Side-chain choices in a minibinder against a PRD domain protein

The surface that this binder covers is built mostly from helices. It has a patch of nonpolar and aromatic side chains, along with a polar asparagine, several acidic glutamates, and a set of basic lysines and arginines. It belongs to the target, a PRD domain protein from Bacillales.

Target sequence: MSALRERLDILFSTNTITPGAMKLCEATIERFVQPDNEKKYKKLVTHLGMAVTRIERSEELNAPPEEIMQEIRRSPHFAQAAENVKWIESQMDGELPDEERQYLIMHFVNASEI

Starting design, a minibinder of 77 residues: NILNKKELKEKVIEAVELWEANKDKEGEEVLKDIALNVDSRKIKSRVITALISYWQGDDKEDKEEAIEDLKKVAEEV

This is the structural model for those sequences.
Amino acid sequence: MSALRERLDILFSTNTITPGAMKLCEATIERFVQPDNEKKYKKLVTHLGMAVTRIERSEELNAPPEEIMQEIRRSPHFAQAAENVKWIESQMDGELPDEERQYLIMHFVNASEI
Amino acid sequence: NILNKKELKEKVIEAVELWEANKDKEGEEVLKDIALNVDSRKIKSRVITALISYWQGDDKEDKEEAIEDLKKVAEEV
């Protein structure tokens, strides 16, 4: 069992993430994660699970600082990151609030750079 | 102001020391300055990843991993 899946199992078994969040994380792993790139997606998948759980539990959401988000928008990877997030939204009921969408875009851009 | 290698290394070390000393806001400000003034997209992304752990830090393990990654950044510069 991979370290990423072990981490998700712990989060799910402790009710730290919801069943809906876990299902979306599994779909995201199937779409983007291979054995040779798992490390660069670990933070992305974990934060996705936490983000969906925050949304489902109506928890407070905070946007990233705009100055940092502008640096992300300048990345050559930004367009692909935005498309990846649209794909994730297609796998869920509803859509991500702007705050969580921005953080997820940041994670995809960062994963592409490492 | 684009940071040269020496300035970058010193600032990353400064941020790590601040976060290890539990001066969280001060460390955040140093890391934001690095992210805005570094010309390496890889280093920028690693610093921004560390900041995300702080901003959304629901998991203490994520912050500890961020500190360790920043230490590696300092070694690699």
């Amino acid at each position: 069992m991979s370290a990423l899946r072990e981490r998700l199992d712990i989060l799910f078994s402790t009710n730290t993430i919801t069943p809906g969040a876990m299902k979306l994380c599994e779909a995201t792993i199937e779409r983007f994660v291979q054995p040779d790139n798992e490390k660069k997606y670990k933070k992305l998948v974990t934060h996705l699970g936490m983000a969906v759980t925050r949304i489902e539990r109506s928890e407070e959401l905070n946007a990233p600082p705009e100055e940092i988000m502008q640096e992300i928008r300048r990345s050559p990877h930004f367009a692909q990151a935005a498309e990846n997030v649209k794909w994730i939204e297609s796998q869920m009921d509803g859509e991500l609030p702007d705050e969580e969408r921005q953080y997820l875009i940041m994670h995809f851009v960062n994963a592409s750079e490492i | 102001n684009i940071l040269n290698k020496k300035e970058l290394k010193e600032k990353v070390i400064e941020a790590v020391e601040l976060w290890e000393a539990n001066k969280d806001k001060e460390g955040e400000e140093v890391l934001k300055d690095i992210a805005l003034n570094v010309d390496s997209r890889k280093i920028k992304s690693r610093v921004i990843t560390a900041l995300i752990s702080y901003w959304q830090g629901d998991d203490k393990e994520d912050k500890e991993e961020a500190i360790e990654d920043l230490k590696k950044v300092a070694e690699e510069v």

The binder meets this surface mainly with its third helix, which lies against target Ile68, Tyr103, Met106, His107, Asn110 and Glu113. Its second helix reaches the stretch around target Glu67 and Glu71, while a loop and the fourth helix face the basic residues. All structures here are computed, and each outcome comes from comparing how a structure prediction model rates two interfaces, with nothing measured. Every trial starts from, and is judged against, the best design so far, called the template.

Trial 1. Mutating alanine 35 to leucine and arginine 46 to glutamate gives a design that scores far below the template. Binder Ala35, in the second helix, only grazes target Ile68, and leucine does no more. Binder Arg46, in the third helix, has a marginal contact with target Ile114 that glutamate does not keep. Elsewhere, binder Leu36 comes away from target Glu67 and Ile68, and binder Ser45 stops packing against target Asn110. These losses seem to outweigh new contacts from binder Lys32 and Ser53, but neither mutation can be blamed alone. Both are discarded.

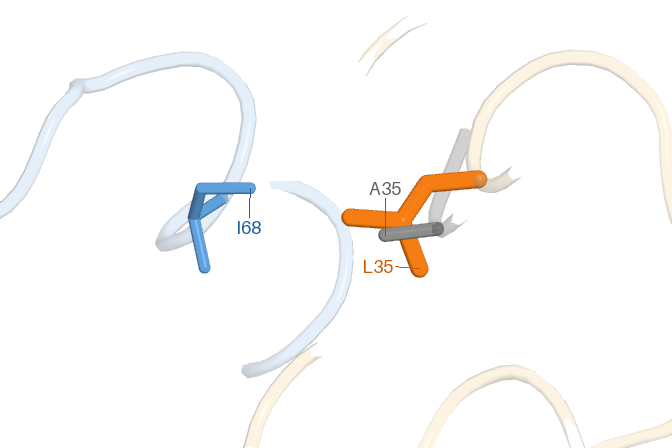
Alanine 35 to leucine is shown beside target Ile68, with the old side chain in gray, the new one in orange and the target in blue. These views use one predicted model apiece and draw its polar contacts as dashes; the text counts only contacts that most of the models share.

Trial 2. With isoleucine 52 changed to valine, predicted affinity is lower. Binder Ile52 projects from the third helix onto target Tyr103, Met106 and His107. Valine, one carbon smaller, keeps the two rings but no longer reaches Met106, and the hydrogen bond from binder Gln56 to target Glu100 also disappears. The smaller side chain probably underfills this site, and isoleucine stays.

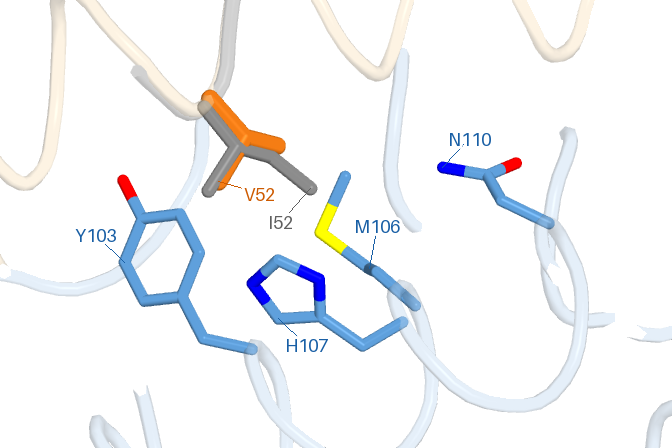
Isoleucine 52 to valine is shown with target Tyr103, Met106, His107 and Asn110.

Trial 3. The mutation of aspartate 59 to threonine leaves computed binding about the same. Binder Asp59, in the loop after the third helix, forms a salt bridge with target Arg7, which the uncharged threonine merely brushes. This ion pair appears to contribute little, as is common where water competes for the charges. The template is unchanged.

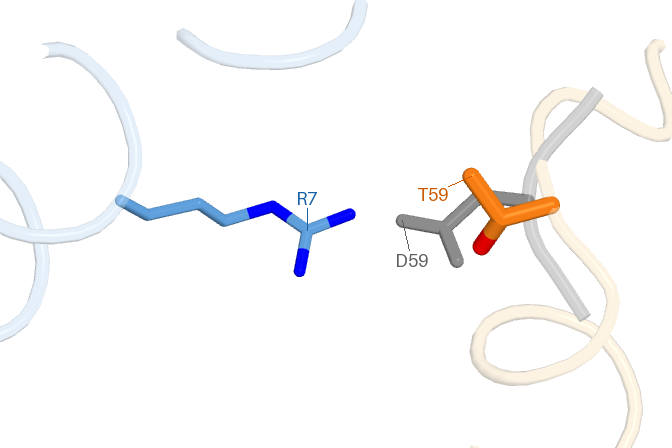
Aspartate 59 to threonine is shown next to target Arg7.

Trial 4. A design with leucine 36 mutated to asparagine underperforms in silico by a wide margin. From the second helix, binder Leu36 rests against target Glu67, Ile68 and Glu71. The model cannot place the variant on the target reliably, so its contacts cannot be described. A reasonable inference is that Ile68 and the carbon stems of the glutamates need a nonpolar partner, a role for which a short amide is poorly suited. Leucine is retained.

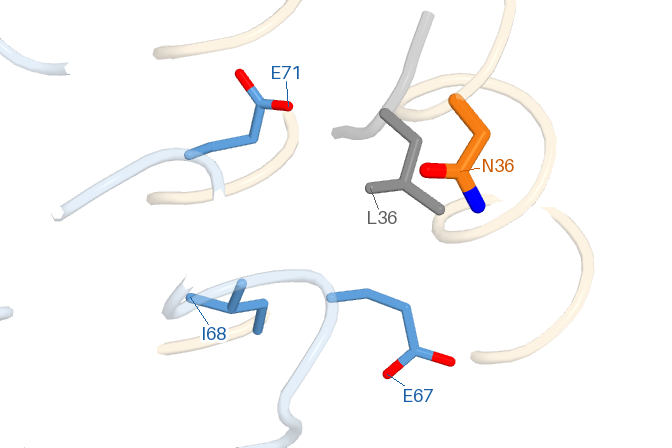
Leucine 36 to asparagine is shown with target Glu67, Ile68 and Glu71.

Trial 5. When threonine 49 is changed to asparagine, computed binding goes up. Binder Thr49, in the third helix, lies against target Lys43 and hydrogen-bonds to target Asn110. Asparagine keeps a hydrogen bond to Asn110 and now packs against that residue in place of Lys43. Since both side chains make the bond, the gain may come from shape, as asparagine lacks threonine's branch next to the backbone. This variant becomes the template.

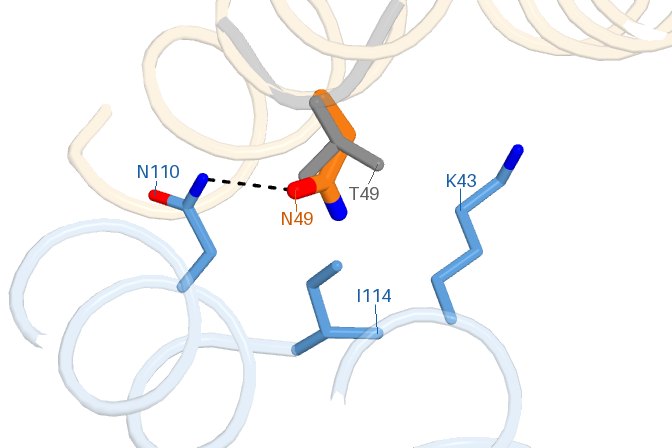
Threonine 49 to asparagine is shown with target Lys43, Asn110 and Ile114.

Trial 6. Combining isoleucine 52 to tyrosine with glutamine 56 to glycine is expected to give a much weaker binder. Tyrosine keeps isoleucine's partners, reaches target Lys43 and hydrogen-bonds to target His47. One helical turn along, binder Gln56 lies against target His47 and Tyr103, whereas glycine makes only glancing contact with Tyr103. The large ring may crowd the site, and glycine may both remove packing and loosen the helix. The trial cannot separate these effects, and neither mutation is kept.

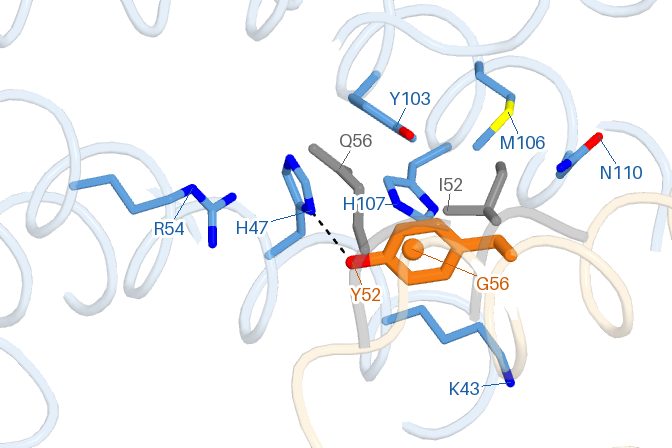
Isoleucine 52 to tyrosine and glutamine 56 to glycine are shown among target residues including Lys43, His47, Tyr103, Met106 and His107.

Trial 7. Changing isoleucine 52 to histidine lowers predicted affinity sharply. Histidine touches target His47, Tyr103 and His107 and hydrogen-bonds to His107, but loses isoleucine's contact with Met106. Binder Ile48 picks up that methionine without rescuing the design. Read with the valine and tyrosine variants, this suggests that the site prefers an aliphatic group of isoleucine's size, and that a hydrogen bond is a poor substitute for fit. The template keeps Ile52.

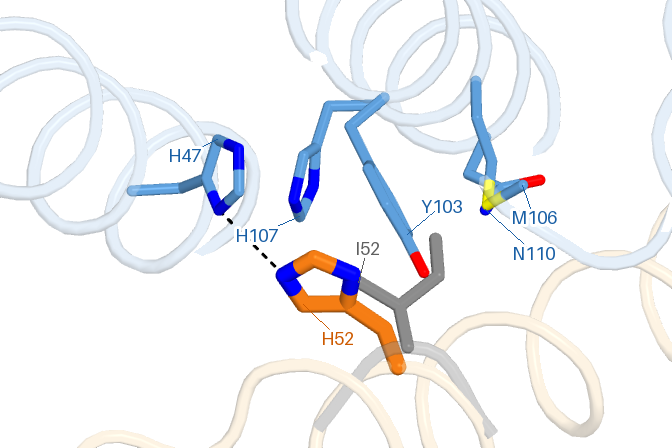
Isoleucine 52 to histidine is shown with target His47, Tyr103, Met106, His107 and Asn110.

Trial 8. The pair of mutations alanine 35 to valine and asparagine 49 to glutamine scores about level with the template. Valine settles against target Ile68 and Glu71, which alanine hardly reaches. Glutamine gives up the hydrogen bond and packing with target Asn110 and leans on target Lys43, which also gains a salt bridge from binder Asp69. A gain and a loss may cancel, or both mutations may be neutral. Neither is carried forward.

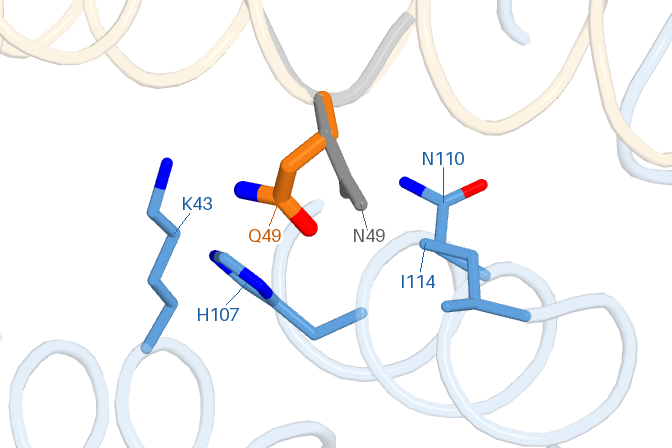
Asparagine 49 to glutamine is shown with target Lys43, His107, Asn110 and Ile114.

Trial 9. With serine 45 mutated to alanine, the design outperforms the template in silico. Binder Ser45, in the third helix, sits against target Asn110 and Glu113 and hydrogen-bonds to Asn110. Alanine loses the bond but keeps both neighbors. The hydroxyl may not repay the cost of leaving water, whereas alanine is similarly compact and favors a helix. The template now carries Ala45 and Asn49.

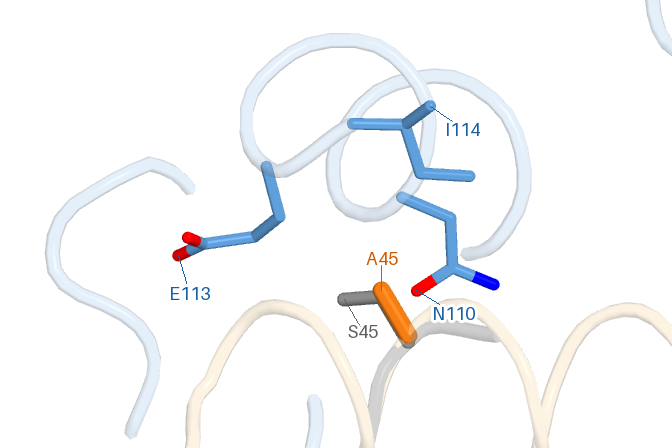
Serine 45 to alanine is shown with target Asn110, Glu113 and Ile114.

Trial 10. On mutation of alanine 45 to asparagine, computed binding drops steeply. Asparagine keeps alanine's contact with target Glu113 but not with Asn110. Binder Asn49 also loses its hydrogen bond to Asn110, and binder Leu36 and Arg46 part from target Ile68 and Ile114, respectively. Such widespread losses suggest that a larger side chain here disturbs the seating of the whole binder. Alanine remains.

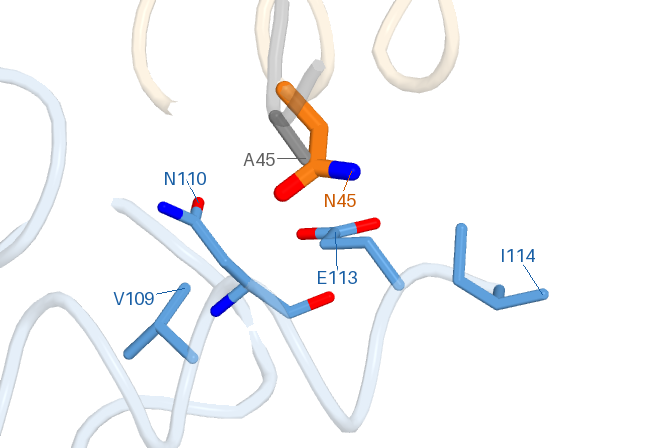
Alanine 45 to asparagine is shown with target Val109, Asn110, Glu113 and Ile114.

Trial 11. Predicted affinity is essentially unchanged by glutamate 65 to leucine. Binder Glu65, in the fourth helix, pairs with target Lys42 and Lys43 in the starting design, but in the present template it only skims Lys43. Leucine finds no consistent partner. Although binder Gln56 and Asp59 gain polar contacts, position 65 itself appears peripheral, and the mutation is not adopted.

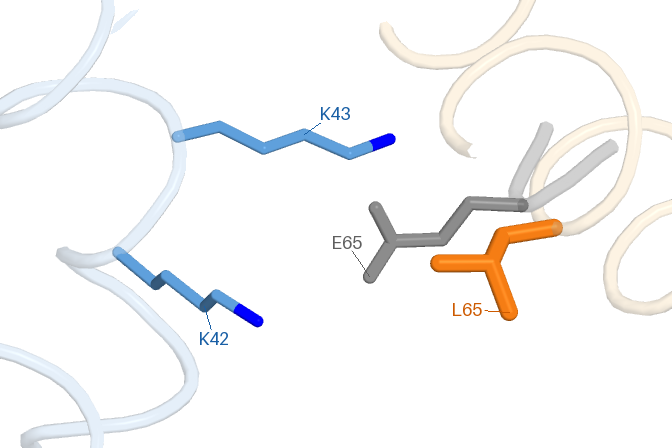
Glutamate 65 to leucine is shown near target Lys42 and Lys43.

Trial 12. A design with asparagine 49 changed to leucine matches the template in silico, more or less. Leucine cannot make asparagine's hydrogen bond to target Asn110, but it packs against both Asn110 and Ile114. Nonpolar contact can apparently stand in for the bond. This agrees with the idea that shape matters here, since leucine, like asparagine and glutamine, lacks threonine's early branch. Asn49 stays in the template.

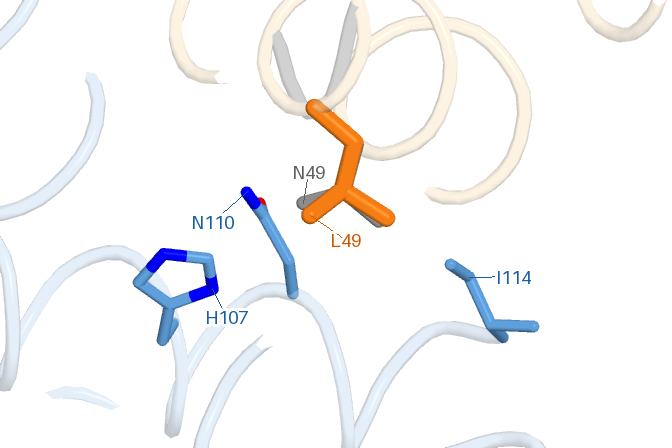
Asparagine 49 to leucine is shown with target His107, Asn110 and Ile114.

Trial 13. Mutating glutamine 56 to isoleucine makes little difference to computed binding. In this template, binder Gln56 contacts target His47 and Tyr103 and hydrogen-bonds to target Glu100. Isoleucine keeps both rings and exchanges the bond for contact with target Leu61. Covering the rings may matter more than polarity, which would also fit the glycine variant of trial 6. Glutamine is retained.

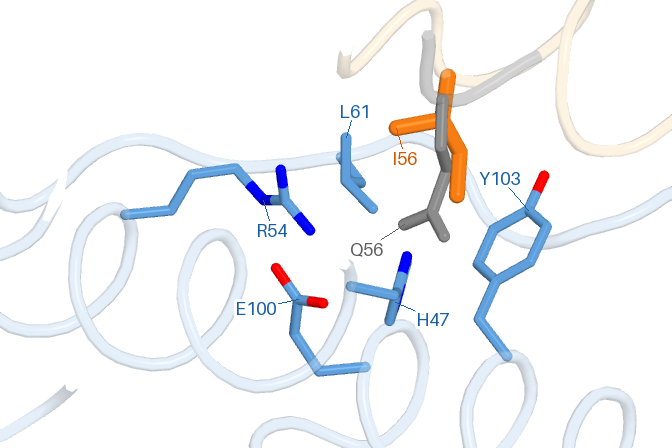
Glutamine 56 to isoleucine is shown with target His47, Arg54, Leu61, Glu100 and Tyr103.

Trial 14. After arginine 41 is changed to histidine, the design scores below the template. Binder Arg41, early in the third helix, lies against target Pro76 and forms a salt bridge with target Glu113. Histidine, shorter and mostly uncharged, still touches Glu113 but loses both the bridge and the proline. Reach and charge probably both count here, and arginine stays.

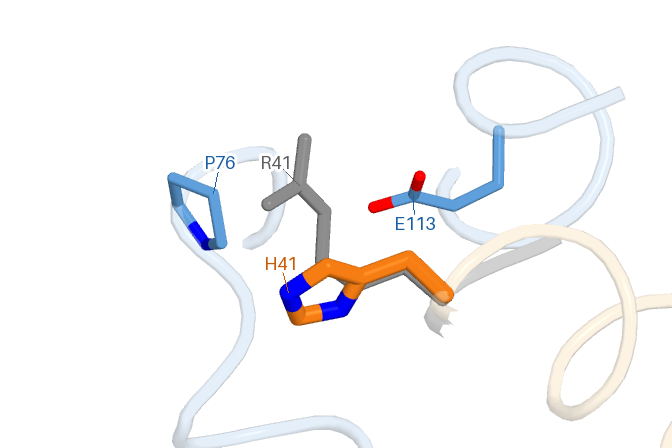
Arginine 41 to histidine is shown with target Pro76 and Glu113.

Trial 15. The lysine 42 to arginine variant is expected to bind about as well as the template. Binder Lys42, in the third helix, is only just in contact with target Glu113, and arginine is equally tentative with Glu113 and Ile114. Elsewhere, binder Arg46 leaves target Ile114 while binder Asp59 pairs with target Arg7. A mutation that preserves charge at the rim plausibly changes little, and this one is set aside.

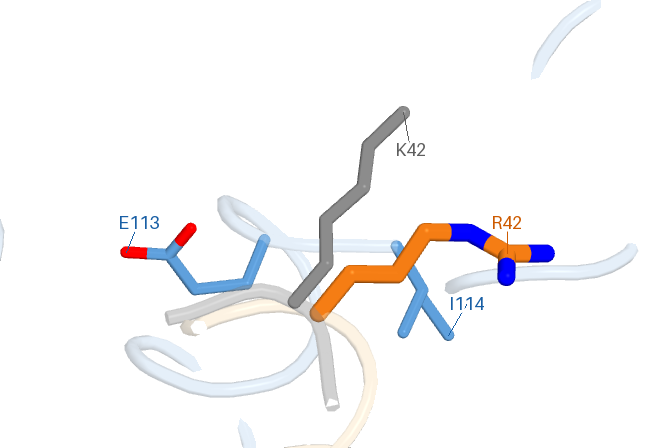
Lysine 42 to arginine is shown with target Glu113 and Ile114.

Trial 16. With aspartate 58 mutated to glycine and aspartate 62 to glutamate, predicted affinity is higher. Binder Asp58, in the loop, touches target Met50 and forms a salt bridge with target Arg54, and glycine gives up both. In the fourth helix, binder Asp62 scarcely reaches target Arg7, whereas the longer glutamate forms a salt bridge with target Lys43 and both packs against and hydrogen-bonds to target His47. Binder Asn49, Gln56 and Asp59 gain contacts too. Glutamate's reach may explain the gain, or glycine may let the loop settle, but neither is tested alone. Both enter the template.

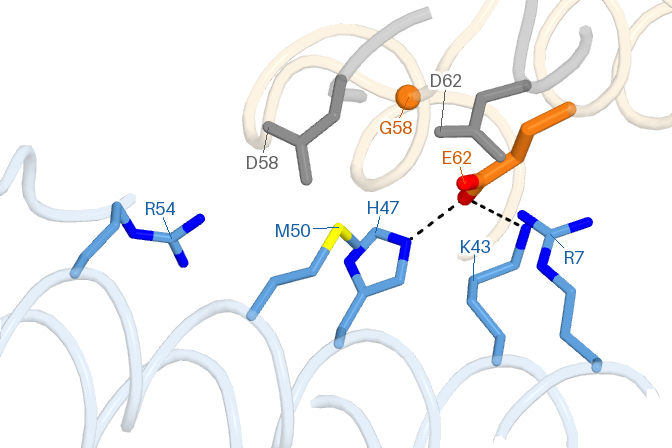
Aspartate 62 to glutamate and aspartate 58 to glycine are shown with target Arg7, Lys43, His47, Met50 and Arg54.

Trial 17. Changing leucine 36 to arginine and arginine 41 to lysine sends computed binding far down. Arginine at 36 holds none of leucine's contacts with target Glu67, Ile68 and Glu71, although its charge complements the glutamates. Lysine at 41 touches target Glu113 but loses the salt bridge and the contact with target Pro76. Earlier trials show both positions to be sensitive, so either mutation could contribute. The template stands.

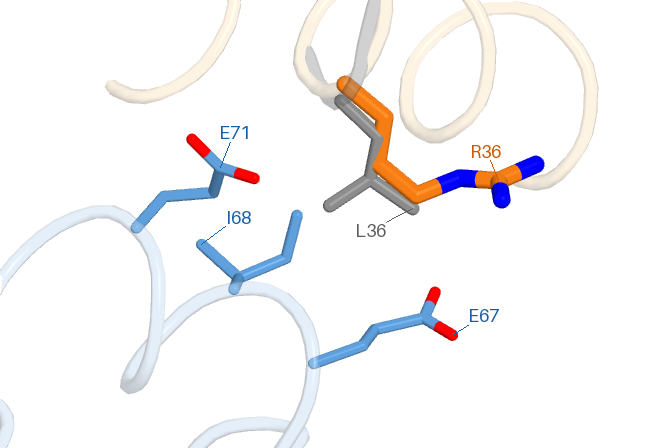
Leucine 36 to arginine is shown with target Glu67, Ile68 and Glu71.

The best design overall is that of trial 16, which combines serine 45 to alanine, threonine 49 to asparagine, aspartate 58 to glycine and aspartate 62 to glutamate. It scores far above the starting design, and its interface is predicted with confidence.

Final sequence: NILNKKELKEKVIEAVELWEANKDKEGEEVLKDIALNVDSRKIKARVINALISYWQGGDKEEKEEAIEDLKKVAEEV

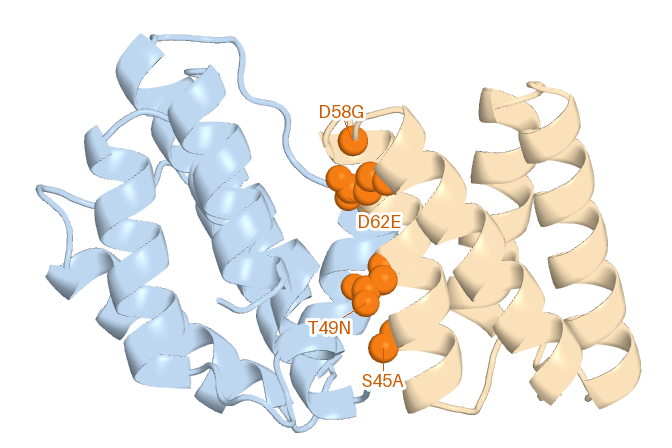
The whole final complex is shown with the target in pale blue, the binder in pale orange and the side chains that differ from the start as orange spheres.

Against this target, the predictions favor two aliphatic anchors on the binder: leucine at 36, against target Ile68, and isoleucine at 52, against target Tyr103, Met106 and His107. They also favor a small alanine at 45, facing target Asn110, and arginine at 41, spanning target Pro76 and Glu113. Glutamate at 62, which reaches target Lys43 and His47, is favored in combination with glycine at 58. Binder Lys44, Ile48 and Trp55 also sit in the interface, but no trial tests them.

Other binder positions allow more choice. Asparagine is preferred to threonine at 49, with leucine about as good, and 56 accepts glutamine or isoleucine. The mutations tried at 42, 59 and 65 have little computed effect. The predictions argue against polar or charged residues at 36, smaller or ring-bearing ones at 52, added bulk at 45 and shorter side chains at 41. Above all, they favor preserving close nonpolar fit over trading it for a hydrogen bond or a complementary charge.